The target is an MIP18 family-like domain-containing protein from Chloroflexota.

Target sequence: MSLEATLREQILLRLVQVIDPETGVDVLRMQLVEDLEVDEATGTVSYRFRPSSPLCPLALSLATDIKHAIAGIPGVHQQHITVTNYVRAEDLTQIINQDEA

Starting nanobody (VHH), numbered sequentially along the chain: DVQLVESGGGLVQPGGSLRLSCAYSGSISSSPLMDWYRQAPGKERELVAGILMRGKDKADSTNYADSVKGRFTISRDSAKNTVYLQMNSLKPEDTAVYYCNALQSIRGRLYQYWGQGTQVTVSS

Backbone model:
Amino acid sequence: MSLEATLREQILLRLVQVIDPETGVDVLRMQLVEDLEVDEATGTVSYRFRPSSPLCPLALSLATDIKHAIAGIPGVHQQHITVTNYVRAEDLTQIINQDEA
Amino acid sequence: DVQLVESGGGLVQPGGSLRLSCAYSGSISSSPLMDWYRQAPGKERELVAGILMRGKDKADSTNYADSVKGRFTISRDSAKNTVYLQMNSLKPEDTAVYYCNALQSIRGRLYQYWGQGTQVTVSS
Repeated sequence: MSLEATLREQILLRLVQVIDPETGVDVLRMQLVEDLEVDEATGTVSYRFRPSSPLCPLALSLATDIKHAIAGIPGVHQQHITVTNYVRAEDLTQIINQDEA
Repeated sequence: DVQLVESGGGLVQPGGSLRLSCAYSGSISSSPLMDWYRQAPGKERELVAGILMRGKDKADSTNYADSVKGRFTISRDSAKNTVYLQMNSLKPEDTAVYYCNALQSIRGRLYQYWGQGTQVTVSS
């Protein structure tokens, strides 16, 4: 029997703690994380990171904070992240997924 | 760790040119993402241009804010550990402190670094 929430529930709980410092609102309420998929057997987490504007000055910091919040959860072993709605989307997608298996 | 030092700012007349340099040192990977941002007084910091260094067999990837396309060019000289921002046809609205930023991945963990900034003033 598990005494803890599912991996998906743990991810959502951590993401409500990631705050966009410009708005003071968490990244889930801001809808910056879309299409969250969790394979609990492998610990693989996939999602879309969508900044609120194409030139968001906080895009790198928010993507970093989101990735690190999820990576800190026991049972998460890899993440696959797609960046959209950002002028640097392809480049950020490439670097944020570097070293993921 | 990683240090970024900007230089090349100054006072220039409208229509003039400046070349900014960002010298980077420390434990930096072969494929960092390097950006120029700027911040004018009373305004939010905004992305100006970025370059992703892709290593030996791939061309670098570059992006620009619409407001600077055709006037600004980002480039690098890896032998000098330096990223450049060539700014041509400068306008008063380009007046700002310009910041260099680096993002890299080390074993899947992301690290972001900021320089201290260099002032660019476009005024007659």

All structures and changes in binding described here are computed predictions, not measurements.

## Design 1: L33M+Q112L

In the starting nanobody, L33 of CDR1 lies against target R88, D91 and I95, and Q112 of CDR3 hydrogen-bonds to target S61. The pair of changes is predicted to strengthen binding, and this design becomes the current lead.

M33 keeps the leucine's partners and also reaches target L60 and L92, while L112 trades the hydrogen bond for packing against target L60 and S61. Elsewhere, binder Y37 gains a hydrogen bond to target Y86, and binder L103 shifts from target L60 to I95. Better coverage of the hydrophobic helical surface may explain the gain, though neither change is tested alone.

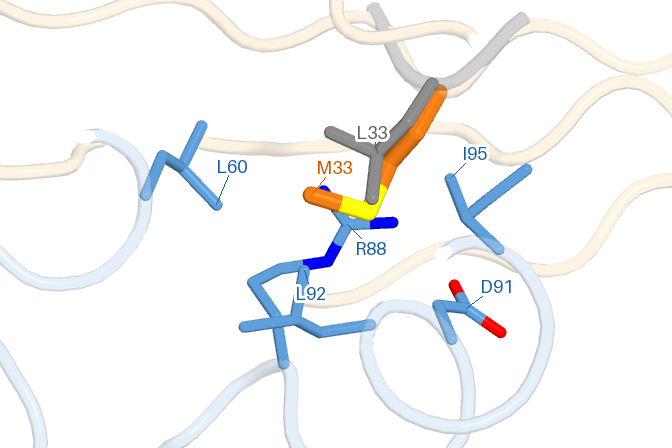
L33M beside target L60, R88, D91, L92 and I95, with the old side chain in gray, the new one in orange and target residues in blue. Throughout, dashed lines are the polar contacts of just the one model drawn; the text counts only contacts that most of the models share.

## Design 2: L103A+R109I

Both changes fall in CDR3, where L103 contacts target I95 and R109 rests against target H68. Predicted binding is essentially unchanged, and design 1 remains the lead.

A103 only grazes target L60 and I95, and I109 makes little contact with target T64 and H68. Binder L110 also loses its contact with target K67 and its backbone hydrogen bond to H68. Tolerance of these losses suggests that neither original side chain contributes much here.

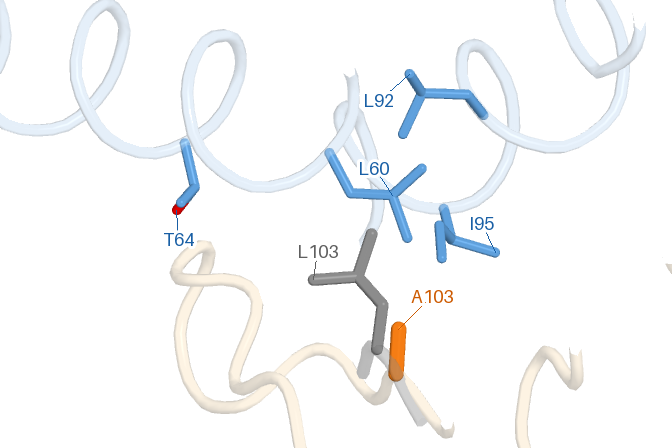
L103A with target L60, T64, L92 and I95.

## Design 3: G50N

G50 in CDR2 makes only marginal contact with target R88. Asparagine here is predicted to weaken binding severely, and the change is dropped.

No reliable bound structure emerges, so new contacts cannot be assigned. Target R88 already forms a salt bridge with binder D35 and a hydrogen bond with binder N63, and a side chain at position 50 may crowd this arrangement.

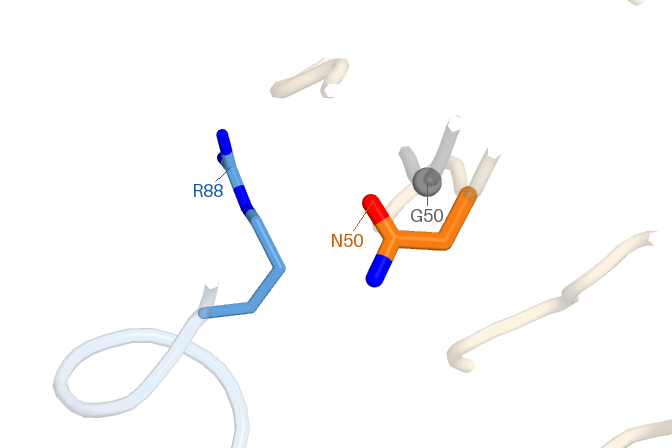
G50N and target R88.

## Design 4: G108F

The backbone of G108 in CDR3 hydrogen-bonds to target K67 and D99. With phenylalanine, the nanobody is predicted to bind far more weakly, so glycine stays.

F108 retains those hydrogen bonds and adds packing against target D99, while binder L103 loses contact with target I95. These small differences do not explain so large an effect. The loop may need a backbone conformation that glycine adopts more easily than other residues.

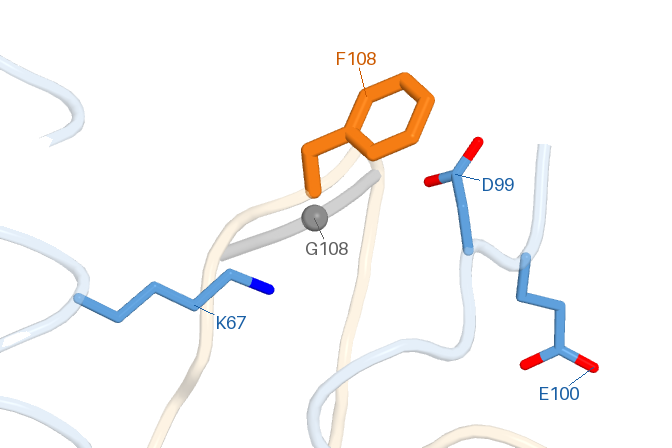
G108F near target K67, D99 and E100.

## Design 5: M33Y+L52Y+S105K

Binder M33 touches target L60, R88, D91, L92 and I95. L52 in CDR2 meets target D91, Q94 and I95, and S105 in CDR3 hydrogen-bonds to target D99. Together the changes are predicted to weaken binding greatly, and none is kept.

Both tyrosines preserve the earlier contacts, and Y52 adds a hydrogen bond to target Q98. K105 bonds to the backbone of target Q98 instead of to D99, and brings its positive charge near target K67. Binder R107 and G108 lose their backbone hydrogen bonds to the target. Repulsion and a loosened CDR3 are plausible causes, although the tyrosines may contribute.

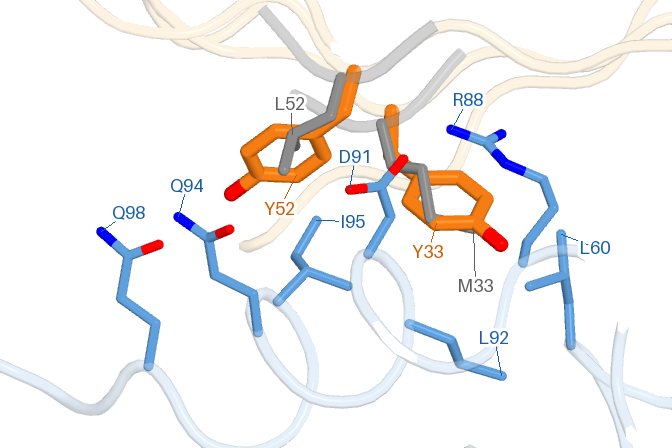
M33Y and L52Y among target L60, R88, D91, L92, Q94, I95 and Q98.

## Design 6: L103F

In the current lead, design 1, binder L103 packs only against target I95. The phenylalanine variant is predicted to bind more tightly and takes over as the lead.

F103 spans target L60, L92 and I95, and binder R109 gains a hydrogen bond to target H68. The larger ring probably fills a hydrophobic space between the target helices that leucine leaves partly empty. This would also explain why alanine costs so little in design 2.

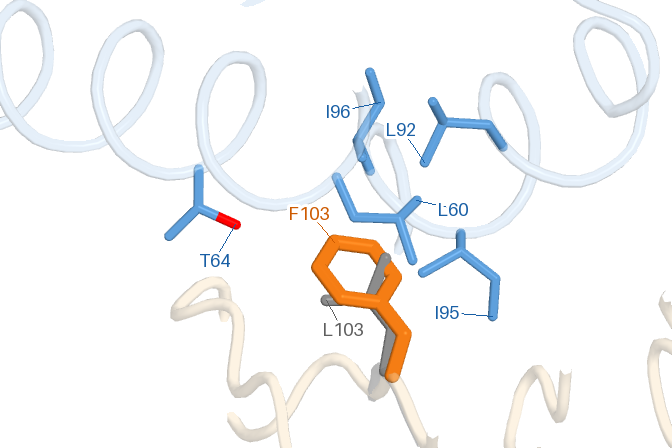
L103F with target L60, T64, L92, I95 and I96.

## Design 7: S31K

S31 in CDR1 lies at the edge of the interface, just brushing target I95. Lysine leaves predicted binding about the same, and design 6 stays in the lead.

K31 is equally peripheral and probably points into solvent, where its charge has little effect.

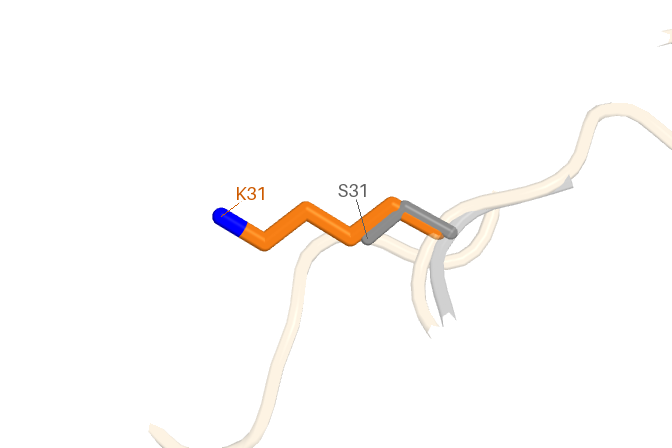
S31K, with no target residue near enough to be drawn.

## Design 8: S31K+I106V+L112E

Binder S31 and I106 have only glancing contacts, with target I95 and D99 respectively, while binder L112 lies against target L60 and S61. This combination is predicted to strengthen binding, and all its changes pass into the new lead.

K31 and V106 remain marginal, and E112 keeps contact with target L60 but not S61. Binder N63 gains a hydrogen bond to the backbone of target V87, and the backbone of binder S105 gains one to target Q98, while the bond from binder Y37 to target Y86 disappears. Since S31K alone is neutral, the benefit probably involves position 106 or 112, perhaps through a small adjustment in how the nanobody sits. The contacts do not distinguish between them.

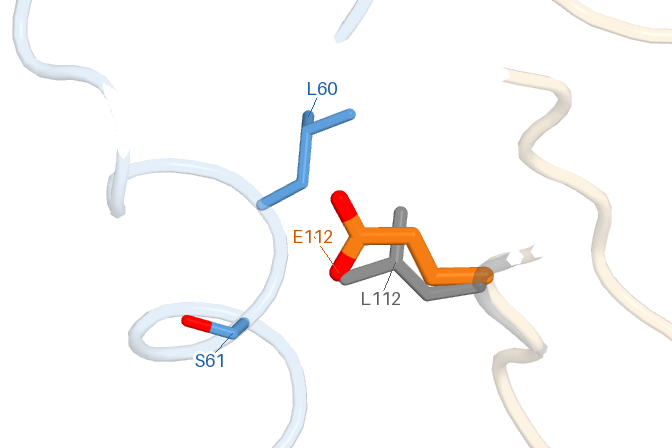
L112E beside target L60 and S61.

## Design 9: S105K+L110S

Binder S105 hydrogen-bonds to target Q98 and D99. L110, also in CDR3, nestles against target T64, K67 and I96, with a backbone hydrogen bond to target H68. The design is predicted to bind more weakly than the current lead and is set aside.

As in design 5, K105 approaches the like-charged target K67 and gives up the bond to D99. S110 retains only the contact with target T64. The backbone bonds from binder R107 to target D99 and from binder G108 to target K67 are also lost. Either repulsion or reduced hydrophobic packing could be responsible.

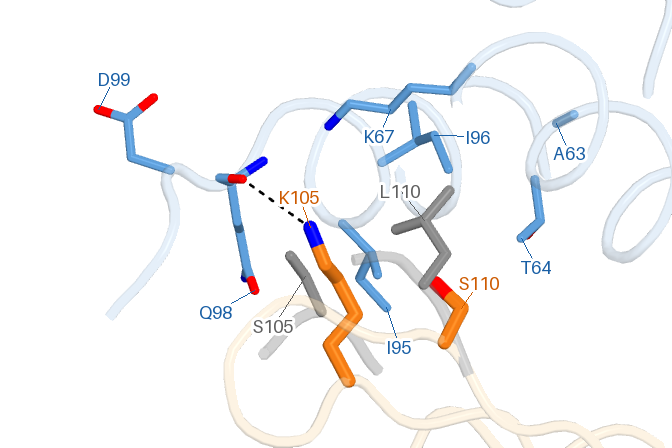
S105K and L110S with target T64, K67, I95, I96, Q98 and D99.

## Design 10: F103L

This change restores the starting residue where binder F103 now contacts target L60, L92, I95 and I96. It is predicted to weaken binding sharply, so phenylalanine is retained.

L103 reaches only target L60 and I95. Farther away, binder L47, I51 and N63 lose interactions with target Y86, R88 and V87, respectively. In agreement with design 6, the ring appears to fill the hydrophobic site, and it may also steady the nanobody against the neighboring target loop.

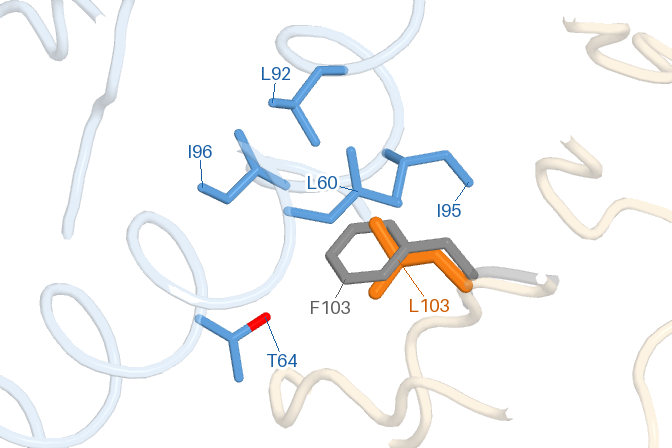
F103L with target L60, T64, L92, I95 and I96.

## Design 11: R107I

R107 in CDR3 hydrogen-bonds to target D99 through its backbone. No appreciable change in binding is predicted for isoleucine, and the lead is still design 8.

I107 makes the same bond, which suggests that the arginine's positive charge matters little despite the nearby aspartate.

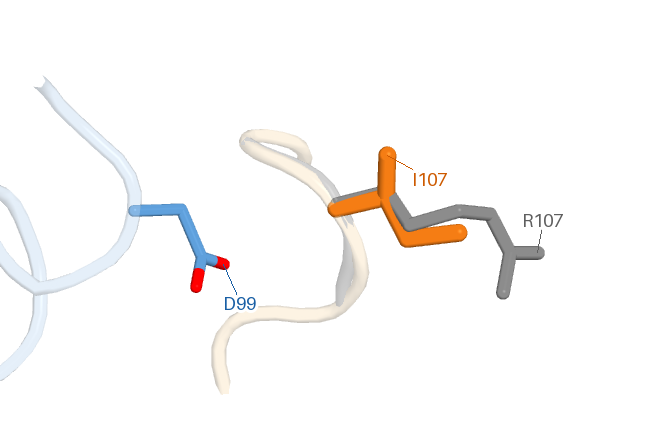
R107I next to target D99.

## Design 12: F103Y+E112K

Binder F103 sits among target L60, L92, I95 and I96, and binder E112 touches target L60. The resulting nanobody is predicted to bind much more weakly, and both changes are discarded.

Its placement on the target is too uncertain to assign contacts. A tyrosine hydroxyl may be hard to bury among nonpolar side chains, but the charge reversal at position 112 could also be responsible.

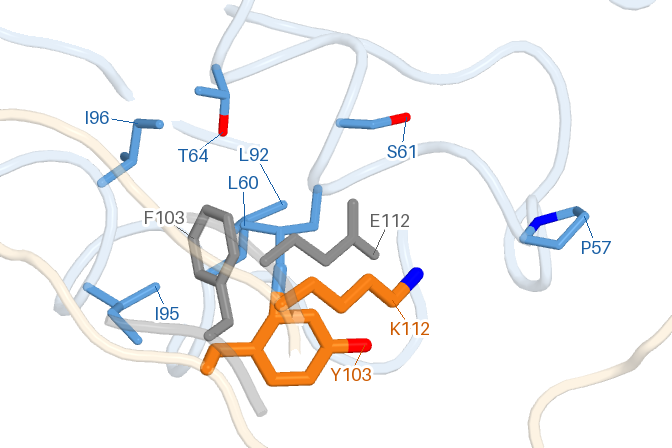
F103Y and E112K near target P57, L60, S61, L92, I95 and I96.

## Design 13: F103G+V106I+L110Y

In CDR3, F103 occupies the hydrophobic site around target L92, V106 skims target D99, and L110 contacts target T64, K67, H68 and I96. These changes are predicted to weaken binding drastically, leaving the lead as it is.

The model gives no dependable complex. Removing the ring at position 103 is a likely cause, given design 10, and tyrosine may be too bulky at position 110. Isoleucine at position 106 is less suspect because earlier leads carry it.

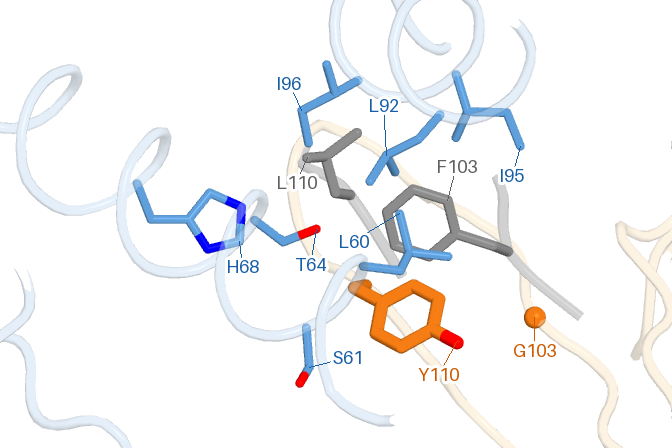
L110Y and F103G with target L60, T64, H68, L92, I95 and I96.

## Design 14: R107K

Binder R107, with its backbone bond to target D99, is replaced by another basic residue. The variant is predicted to bind about as tightly as the current lead, which keeps its arginine.

K107 preserves the bond. The similar behavior of arginine, lysine and isoleucine points to a position that acts through its main chain.

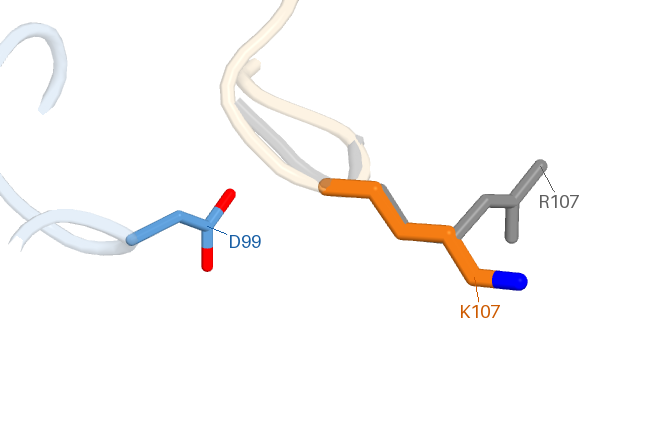
R107K and target D99.

## Design 15: I51V

I51 in CDR2 forms a backbone hydrogen bond with target R88. Shortening it to valine has little effect on predicted binding, and the change is not adopted.

V51 keeps the bond, probably because a similar branched side chain supports the same backbone shape.

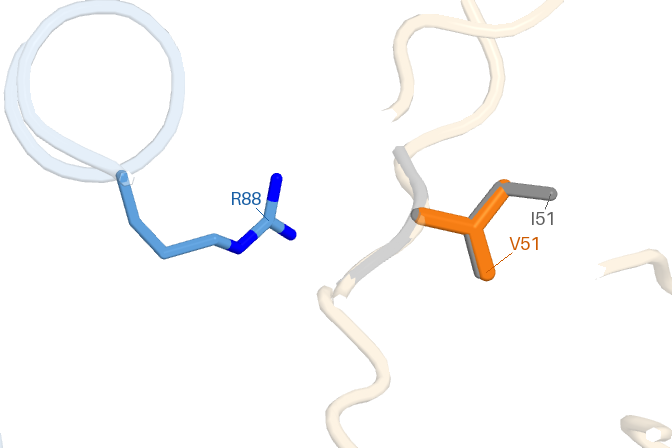
I51V beside target R88.

## Design 16: M33W+F103V+R109N

Binder M33 and F103 share the target patch formed by L60, L92 and I95, while binder R109 touches and hydrogen-bonds to target H68. The trio is predicted to weaken binding substantially and is not carried forward.

The bound arrangement cannot be modelled with confidence. Valine probably underfills the space at position 103, and tryptophan may crowd position 33, but the individual effects are unresolved.

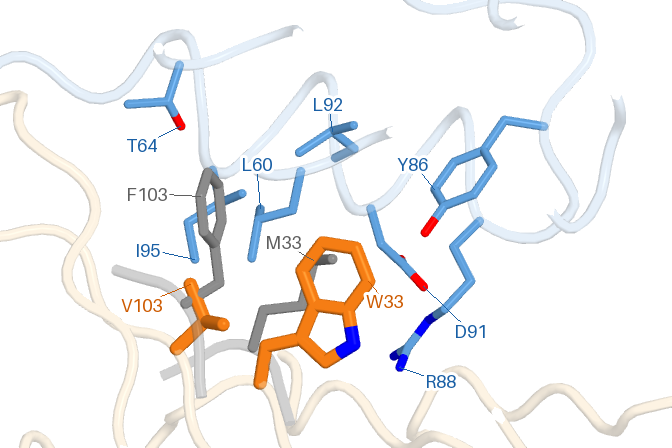
M33W and F103V among target L60, Y86, R88, D91, L92 and I95.

## Design 17: G50D+N101L+S105N

Binder G50 and N101, the latter in CDR3, make slight contact with target R88 and L60, respectively. Binder S105 hydrogen-bonds to target Q98 and D99. This design is predicted to bind far more weakly, and the lead is unchanged.

Again, no trustworthy complex is obtained. Aspartate might seem a good partner for target R88, but design 3 suggests that there is little room at position 50. The other changes may add to the loss.

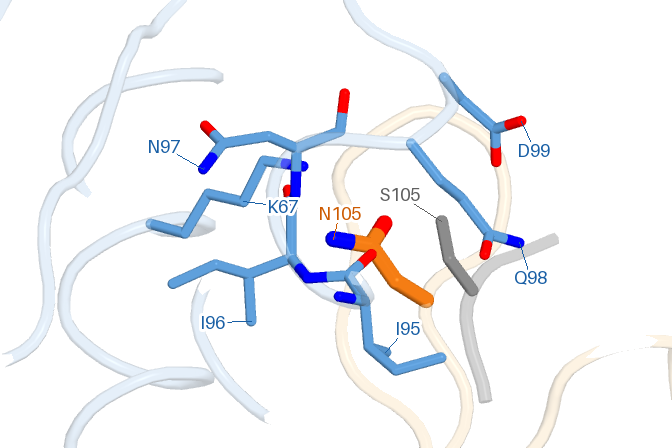
S105N, laid onto the earlier design's pose, with target K67, I95, I96, Q98 and D99.

## Final design and target preferences

The best design overall is design 8, which differs from the start by S31K+L33M+L103F+I106V+Q112E. It is predicted to bind far more tightly than the starting nanobody, and its interface is modelled with confidence.

Final sequence: DVQLVESGGGLVQPGGSLRLSCAYSGSISSKPMMDWYRQAPGKERELVAGILMRGKDKADSTNYADSVKGRFTISRDSAKNTVYLQMNSLKPEDTAVYYCNAFQSVRGRLYEYWGQGTQVTVSS

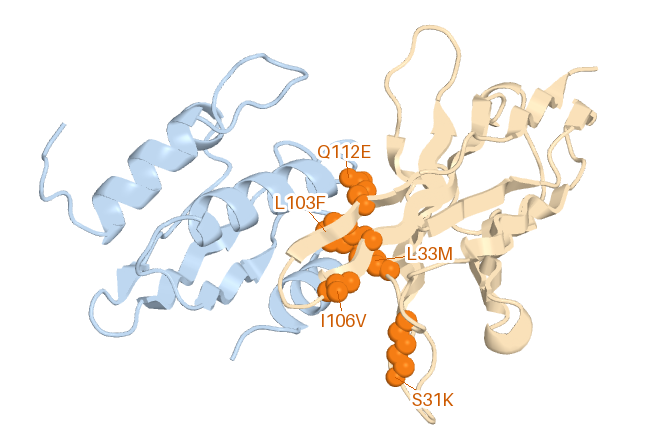
The final complex, with the target in pale blue, the binder in pale orange and side chains that differ from the start as orange spheres.

The predictions favor filling the hydrophobic surface formed by target L60, L92, I95 and I96. Phenylalanine at binder position 103 has the clearest support, with flexible M33 beside it and L110 reaching toward target T64 and K67. Around target R88 and D91, the favored design keeps a polar network of binder D35, S61 and N63, with glycine at position 50.

Along target K67, Q98 and D99, the predictions favor a CDR3 held by backbone hydrogen bonds, with a small polar serine at position 105 and glycine at 108. Binder positions 31 and 107 tolerate varied side chains, and 51 accepts valine. The predictions argue against reducing the size of F103 or replacing G50 or G108 with larger residues. With less certainty, because these changes appear only in combinations, they also disfavor lysine at 105 or 112, tyrosine at 103, aromatic residues at 33, and serine or tyrosine at 110.